Researcher: The target is a phosphoglycerate mutase-like protein from Saccharomycetales.

Target sequence: MSLLIPTAQDYKDARAGYDLLPAYRESLEQRRHEKTDEGKPKFGWEFSVEPGFFHQSDDSTDDLNFNYATHDFGRKEPWDELTARLARLNGQSATTKYKLLFLARHGQGFHNVIVSKYGSAEWHRKWHRLGRDGDVEYAPDPRLTRLGEAQGRENHAVWRAQLAAGCPLPTRYVASPLQRSCNTLLLTMGGLWPENTAVEVVESVREIIGYHLCNKRSTKTQILERFSSHGFVTEPGFTEEDELYTEQEEKFDDMCFRMNGFLQRAFDEWDDSVLNVTSHGGTIKCLLAVVGHRNFTISTGGMIPVVVKATRTQERL

Starting binder: MAYEEFTDEEVLEYFSQYSGEELLKLAKKSIDAYRENGDEEAYYLFALIMEYFFLSGDEELFRALLS

Here is the predicted structure of the unmutated complex.
């Protein structure tokens, strides 16, 4: 039995905005030769899904009824064989890299309760810009509900079982700066990772920016007060105030570019082959879109493992 | 929300009157009611039973709940 049950709204949200995916892809091709200020390719990697690792990457998998928590994370082969295959693929070419990303959605937050209470139409008409409904504070930067914490504890128990069965332990941990994601990661992996594990708080993996007051982040001081004792550190250049939040909602294609940028960094800067990224439903949706993964419905507290293949593009000057 | 107001002590006291087997059966009824009818109170009851097994330190029942 499980608390990790997607809703009809989760199914709709997992598919929302895909009418802009062709616009993103067309724009990416026009921009593919852009360089950084240091003269390096901005988009030096092309991303795809490596098949044959997880059932969640198969088009035939019923994403509303597939629960990774009761199906060995969805692995298609024993963990030892899976990790050996990942290592072999990474040994084949200097121009191709592979990473196993565990993409985790935060547990239920108080803003999710408000969306459920009033429905999506009323959320967009009124409640998205507010922070309180009577005794319920749901923005900015909402906490996990008690149910959201229980979802984190379920994930901890499932992770413990899979690690004992040979699941590779992630060597790099990335969290959204929103406290609901930081807390979910801590509840899930705390005590399973080495004592000196660092979690990097990364601005680019936050939820859709703007319009929704619940997606305005806390200050750097507040984030570090809450989480630094647990090994959380902010990335270089992380600002004290949320300078990205506006009343205008980020578009799907702009969010896809933000996720492409995160993946470019991950494949350029990190040698890790197994990573945990704890973020949000919208962020995971865009990460899946950027790598060409099928739509996949993820509940609050849910997770999807994906083996991402990165192929180095040919530079053209 | 009423379930958010339950203290850990209240959870422990209330559910300690039931056997682990009774709670596993109730948990299954509760999650099935949520899946079939969208019964959110049943969903929260399932979450409270999971929290009870966590707070009581009964790892065997916690694993049985998840199996």
């Amino acid at each position: 039995m499980s608390l990790l049950i997607p809703t009809a709204q989760d199914y709709k949200d997992a598919r929302a905005g895909y009418d802009l995916l062709p616009a993103y892809r067309e724009s990416l091709e026009q921009r593919r030769h852009e360089k950084t200020d240091e003269g390096k390719p901005k988009f030096g990697w092309e991303f795809s899904v490596e098949p044959g690792f997880f059932h969640q990457s198969d088009d035939s998998t019923d994403d509303l009824n597939f629960n990774y928590a009761t199906h060995d994370f969805g692995r298609k082969e024993p963990w030892d064989e899976l990790t050996a295959r990942l290592a072999r693929l990474n040994g084949q070419s200097a121009t191709t890299k592979y990473k196993l990303l565990f993409l985790a959605r935060h547990g239920q937050g108080f803003h999710n309760v408000i969306v459920s209470k009033y429905g999506s139409a009323e959320w967009h008409r009124k409640w998205h810009r507010l922070g309180r409904d009577g005794d319920v504070e749901y923005a900015p930067d909402p906490r996990l509900t008690r149910l959201g914490e229980a979802q984190g504890r379920e994930n901890h128990a499932v992770w413990r079982a899979q690690l004992a069965a040979g699941c590779p332990l992630p060597t790099r941990y990335v969290a959204s700066p929103l406290q609901r994601s930081c807390n979910t990661l801590l509840l899930t992996m705390g005590g399973l990772w080495p004592e000196n594990t660092a979690v990097e708080v990364v601005e680019s993996v936050r939820e859709i920016i703007g319009y929704h007051l619940c997606n305005k982040r806390s200050t750097k001081t507040q984030i570090l007060e809450r989480f630094s004792s647990h090994g959380f550190v902010t990335e270089p250049g992380f600002t004290e105030e949320d300078e990205l939040y506006t009343e205008q909602e980020e578009k799907f294609d702009d969010m896809c570019f933000r996720m492409n940028g995160f993946l470019q960094r991950a494949f350029d800067e990190w040698d890790d082959s197994v990573l945990n990224v704890t973020s949000h439903g919208g962020t995971i949706k865009c990460l899946l879109a950027v790598v060409g993964h099928r739509n996949f419905t993820i509940s609050t507290g849910g997770m999807i493992p994906v083996v991402v293949k990165a192929t180095r593009t040919q530079e053209r000057l | 929300m009423a379930y958010e107001e339950f203290t850990d002590e209240e959870v422990l006291e209330y559910f300690s009157q039931y056997s682990g087997e009774e709670l596993l059966k109730l948990a299954k009824k509760s999650i099935d009611a949520y899946r079939e009818n969208g019964d959110e109170e049943a969903y929260y009851l399932f979450a409270l039973i999971m929290e009870y097994f966590f707070l009581s330190g009964d790892e065997e029942l916690f694993r049985a709940l998840l199996s």

Modeller: All structures here are computed, so every effect on binding is a prediction rather than a measurement.

Researcher: The first trial is E51->M, in the binder's third helix. What happens?

Modeller: E51 only grazes the target's R146, A150 and R153. The substitution is predicted to destabilize the complex. Methionine settles against A150, but binder Y3 loses contact with target R146 and L147. A negative charge may suit this spot near two arginines better than a nonpolar side chain does.

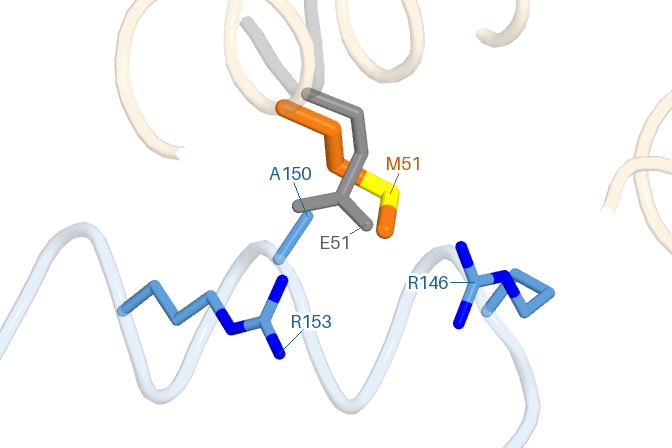
E51->M, with the old side chain in gray, the new one in orange, and target R146, A150 and R153 in blue. Throughout, dashed lines are the polar contacts of just the one model drawn; the text goes by what most predictions agree on, which may be fewer bonds.

Researcher: What about Y44->F, in the same helix?

Modeller: Y44 rests against target L147. Removing its hydroxyl is predicted to destabilize the complex. Phenylalanine still touches L147, while binder E51 now lies near target E149. Repulsion between those acids could contribute, though the link to the hydroxyl is unclear.

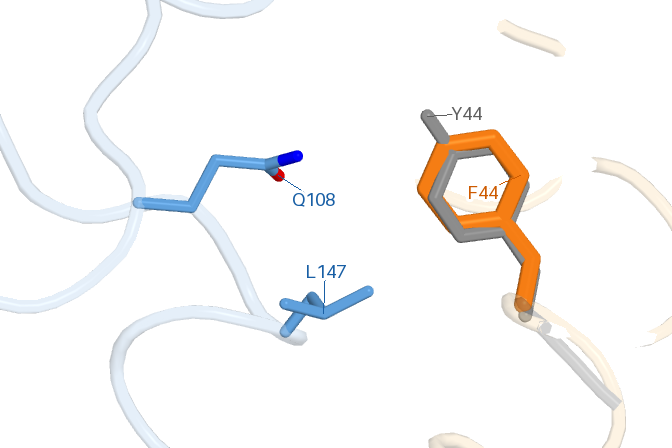
Y44->F with target Q108 and L147.

Researcher: How does F62->L + L65->K fare in helix 4?

Modeller: F62 touches target A157, while L65 lies against target M1 and shares a backbone hydrogen bond with it. Together, the substitutions are predicted to destabilize the complex greatly. No reliable binding arrangement emerges, so new contacts cannot be assigned. Losing nonpolar packing is a plausible cause, but neither substitution can be blamed alone.

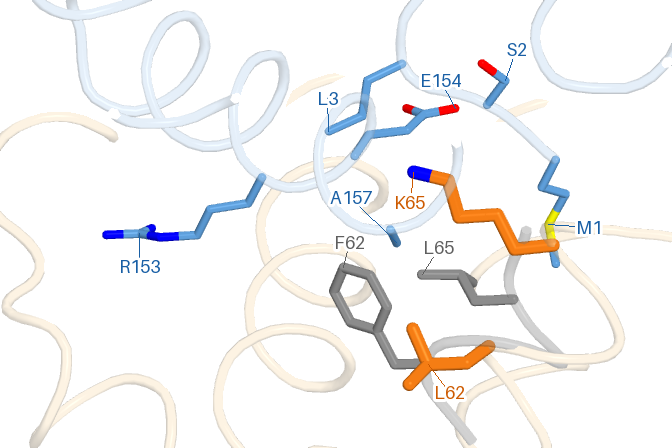
F62->L + L65->K with target M1, S2, L3, R153, E154 and A157.

Researcher: And Y44->D?

Modeller: This replaces the ring beside target L147 with a short acid, and it is predicted to destabilize the complex. The binder sits differently, with D44 making no lasting target contact. Since phenylalanine also fell short, both the ring and its hydroxyl may matter.

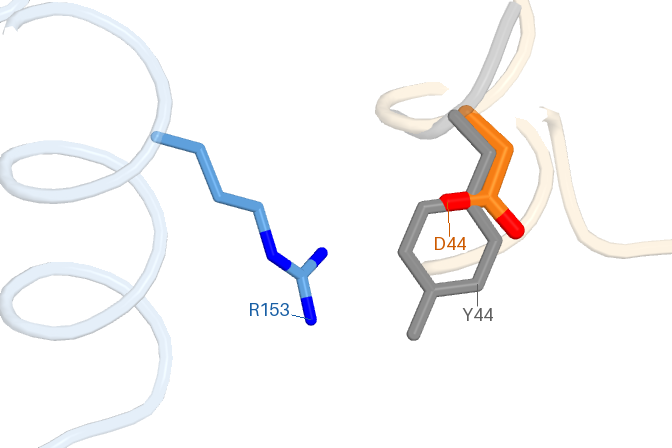
Y44->D with target R153, the old binder overlaid on the new pose.

Researcher: What comes of D8->R + Y34->L?

Modeller: D8, in helix 1, forms a salt bridge with target R146, and Y34, in helix 2, touches target I5. The pair is predicted to destabilize the complex. The binder shifts, leaving R8 without a steady partner and putting L34 against target L147. Either the charge reversal or the lost ring could be responsible.

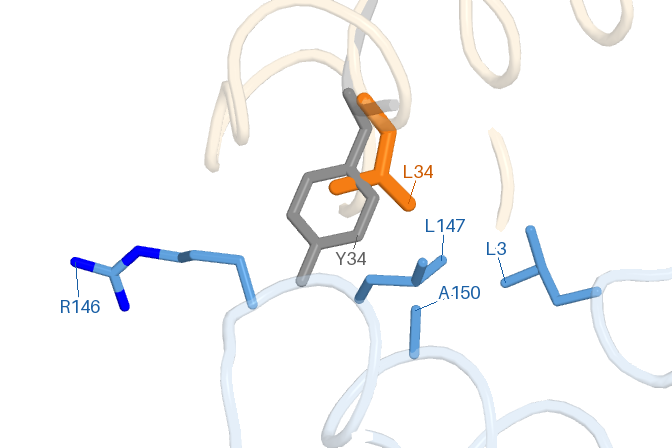
Y34->L with target L3, R146, L147 and A150, the old binder overlaid on the new pose.

Researcher: What does Y43->F do in helix 3?

Modeller: Y43 contacts target L3 and L147 and hydrogen-bonds to the L3 backbone. Predicted stability is essentially unchanged, so the starting binder remains the parent sequence. Phenylalanine gives up the hydrogen bond but still meets both leucines, suggesting that the ring does most of the work.

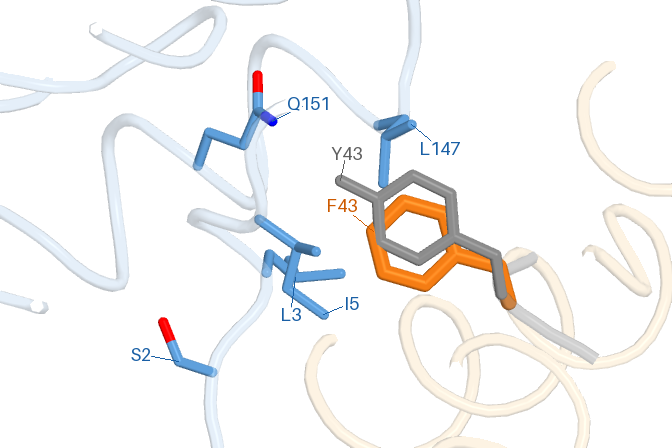
Y43->F with target S2, L3, I5, L147 and Q151.

Researcher: And R63->D, in helix 4?

Modeller: R63 has no persistent contact with the target. Reversing its charge is predicted to stabilize the complex, and D63 enters the parent sequence. It has no steady partner here either, although binder E4 gains a hydrogen bond to the backbone of target L147. Longer-range electrostatics may help, but the local contacts do not explain the gain.

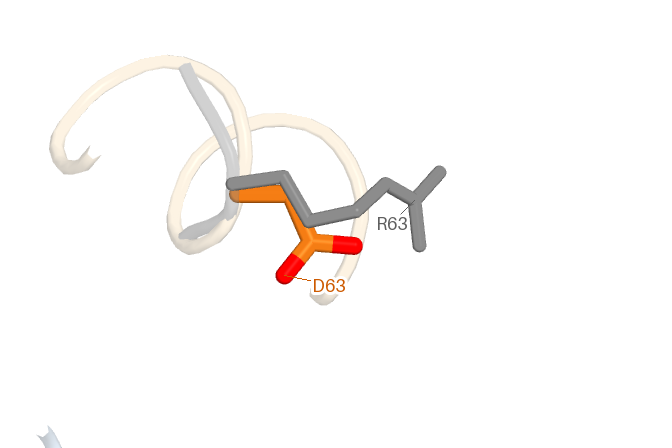
R63->D, with no target residue near enough to be drawn.

Researcher: On that background, what about F54->Y + L66->I?

Modeller: F54, in helix 3, leans on target R153, and L66, in helix 4, on target E154. This combination is predicted to stabilize the complex, and both substitutions are kept. Y54 stays against R153, I66 reaches target A157 as well as E154, and binder F62 picks up E154. Isoleucine's branching may fit this target helix better, though the trial cannot separate the two effects.

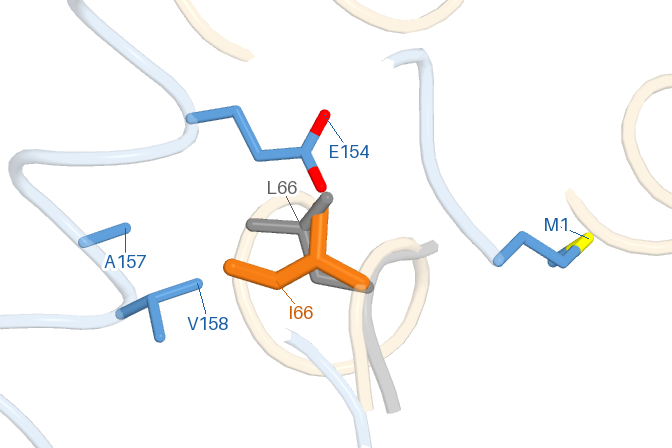
L66->I with target M1, E154, A157 and V158.

Researcher: How does F62->M turn out?

Modeller: F62 now touches target E154 and A157. Methionine is predicted to stabilize the complex and joins the parent sequence. M62 keeps only the A157 contact, while binder I66 gains target V158. Elsewhere, binder E4 loses its packing against target T145 and R146 and its hydrogen bond to the R146 backbone. A flexible nonpolar chain may let helix 4 seat more comfortably than a rigid ring does.

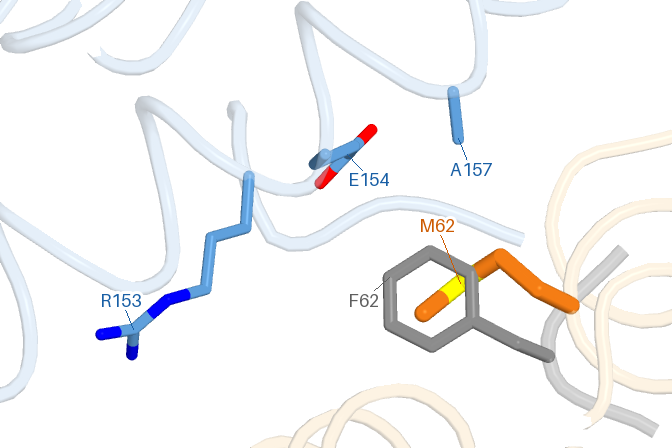
F62->M with target R153, E154 and A157.

Researcher: What does Y34->L do by itself?

Modeller: Y34 lies against target I5. Leucine is predicted to destabilize the complex severely. It scarcely reaches I5, and neighbouring binder R35 loses that contact too, although binder E4 recovers its contacts with target T145 and R146. Tyrosine's reach probably helps helix 2 cover I5.

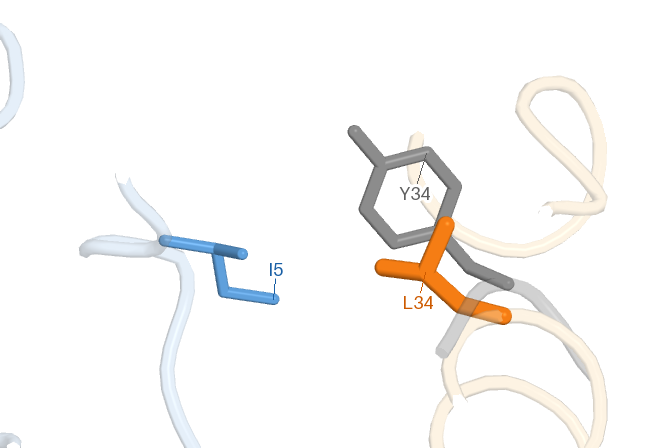
Y34->L with target I5.

Researcher: And M62->E?

Modeller: M62 sits against target A157. The prediction is that glutamate strongly destabilizes the complex. E62 leaves A157 and merely brushes target R160. Binder E4 and D8 regain interactions with target R146, without making up the loss. Alanine's methyl group offers a charge no partner, so this position probably needs a nonpolar side chain of suitable shape.

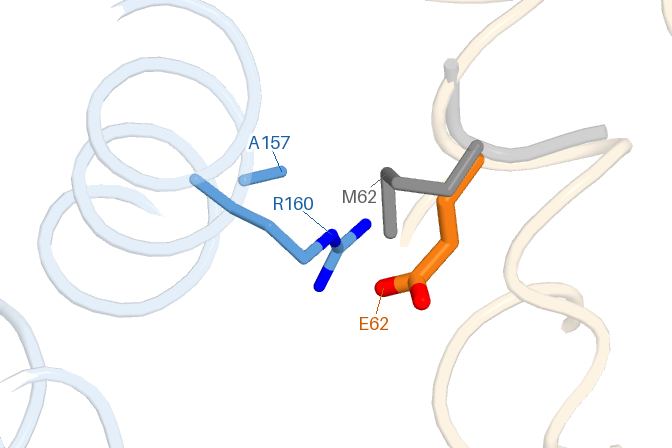
M62->E with target A157 and R160.

Researcher: What happens with I66->L, which restores the starting residue?

Modeller: In the parent sequence, I66 contacts target A157 and V158. The reversal is predicted to destabilize the complex. Leucine touches target E154 and A157 but misses V158. Because the side chains are isomers, this points to shape, and it supports a contribution from isoleucine in the earlier pair.

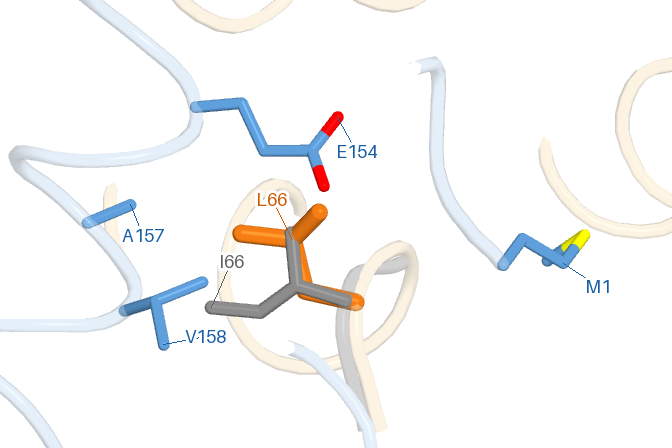
I66->L with target M1, E154, A157 and V158.

Researcher: What about E4->L, in the binder's N-terminal loop?

Modeller: E4 makes only glancing contact with target T145, R146 and L147. Leucine is predicted to destabilize the complex by a wide margin. L4 packs against T145, and binder D8, Y44 and A47 gain contacts with target R146, L147 and L3, respectively. However, binder Y3 loses R146 and L147, and binder M62 loses target A157. The acid may help position the loop near R146 even without close packing.

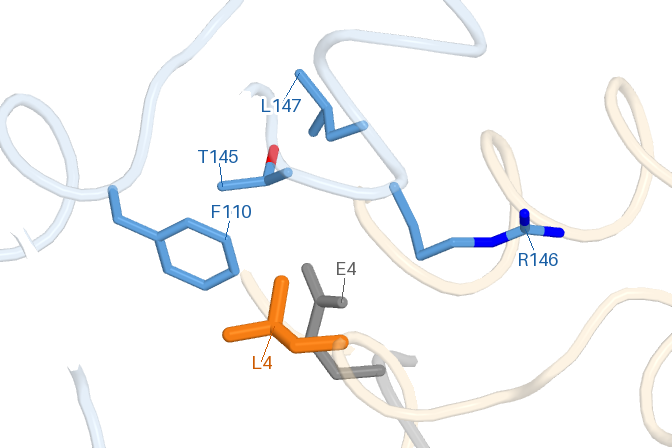
E4->L with target F110, T145, R146 and L147.

Researcher: How does I31->A fare in helix 2?

Modeller: I31 spans target M1 and I5. Shortening it is predicted to destabilize the complex sharply. Alanine retains only M1, while binder A27 and K28 lose M1 and binder R35 loses I5. Binder E4 gains hydrogen bonds to the backbone of target R146 and L147, but these do not compensate. Isoleucine's bulk seems to hold the target's N-terminus along this helix.

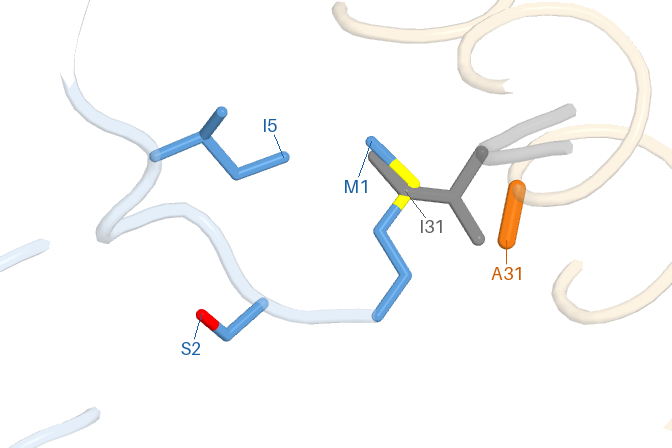
I31->A with target M1, S2 and I5.

Researcher: Which design is best overall?

Modeller: The one carrying F54->Y + F62->M + R63->D + L66->I. Together, these are predicted to stabilize the complex greatly relative to the start, with a confidently modelled interface.

Final binder: MAYEEFTDEEVLEYFSQYSGEELLKLAKKSIDAYRENGDEEAYYLFALIMEYFYLSGDEELMDALIS

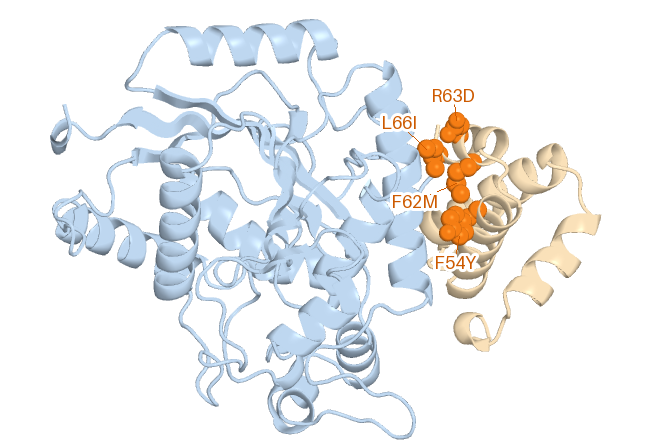
The whole final complex, with the target pale blue, the binder pale orange, and side chains that differ from the start as orange spheres.

Researcher: So what does this target want from a binder?

Modeller: The predictions favor covering three areas. Around the target's N-terminal M1, L3 and I5, they favor large nonpolar or aromatic side chains, especially binder I31 and Y34. The ring at binder position 43 seems able to do without its hydroxyl. Binder F46, M50 and L65 also pack here, though none is changed in isolation.

Along the target helix from R153 to R160, they favor flexible methionine at binder position 62 against A157, and isoleucine at 66 against A157 and V158. Binder Y54 rests on R153, and in the final model the binder's acidic E59 and D63 form salt bridges with R160.

Near target R146 and L147, they favor keeping glutamate at binder positions 4 and 51 and tyrosine at 44. In the final model, E51 pairs with R146, while binder Y3 covers R146 and L147.

The predictions argue against shrinking binder residues 31 or 34, putting an acid at 44 or 62, or replacing E4 or E51 with a nonpolar residue just because its contacts look sparse.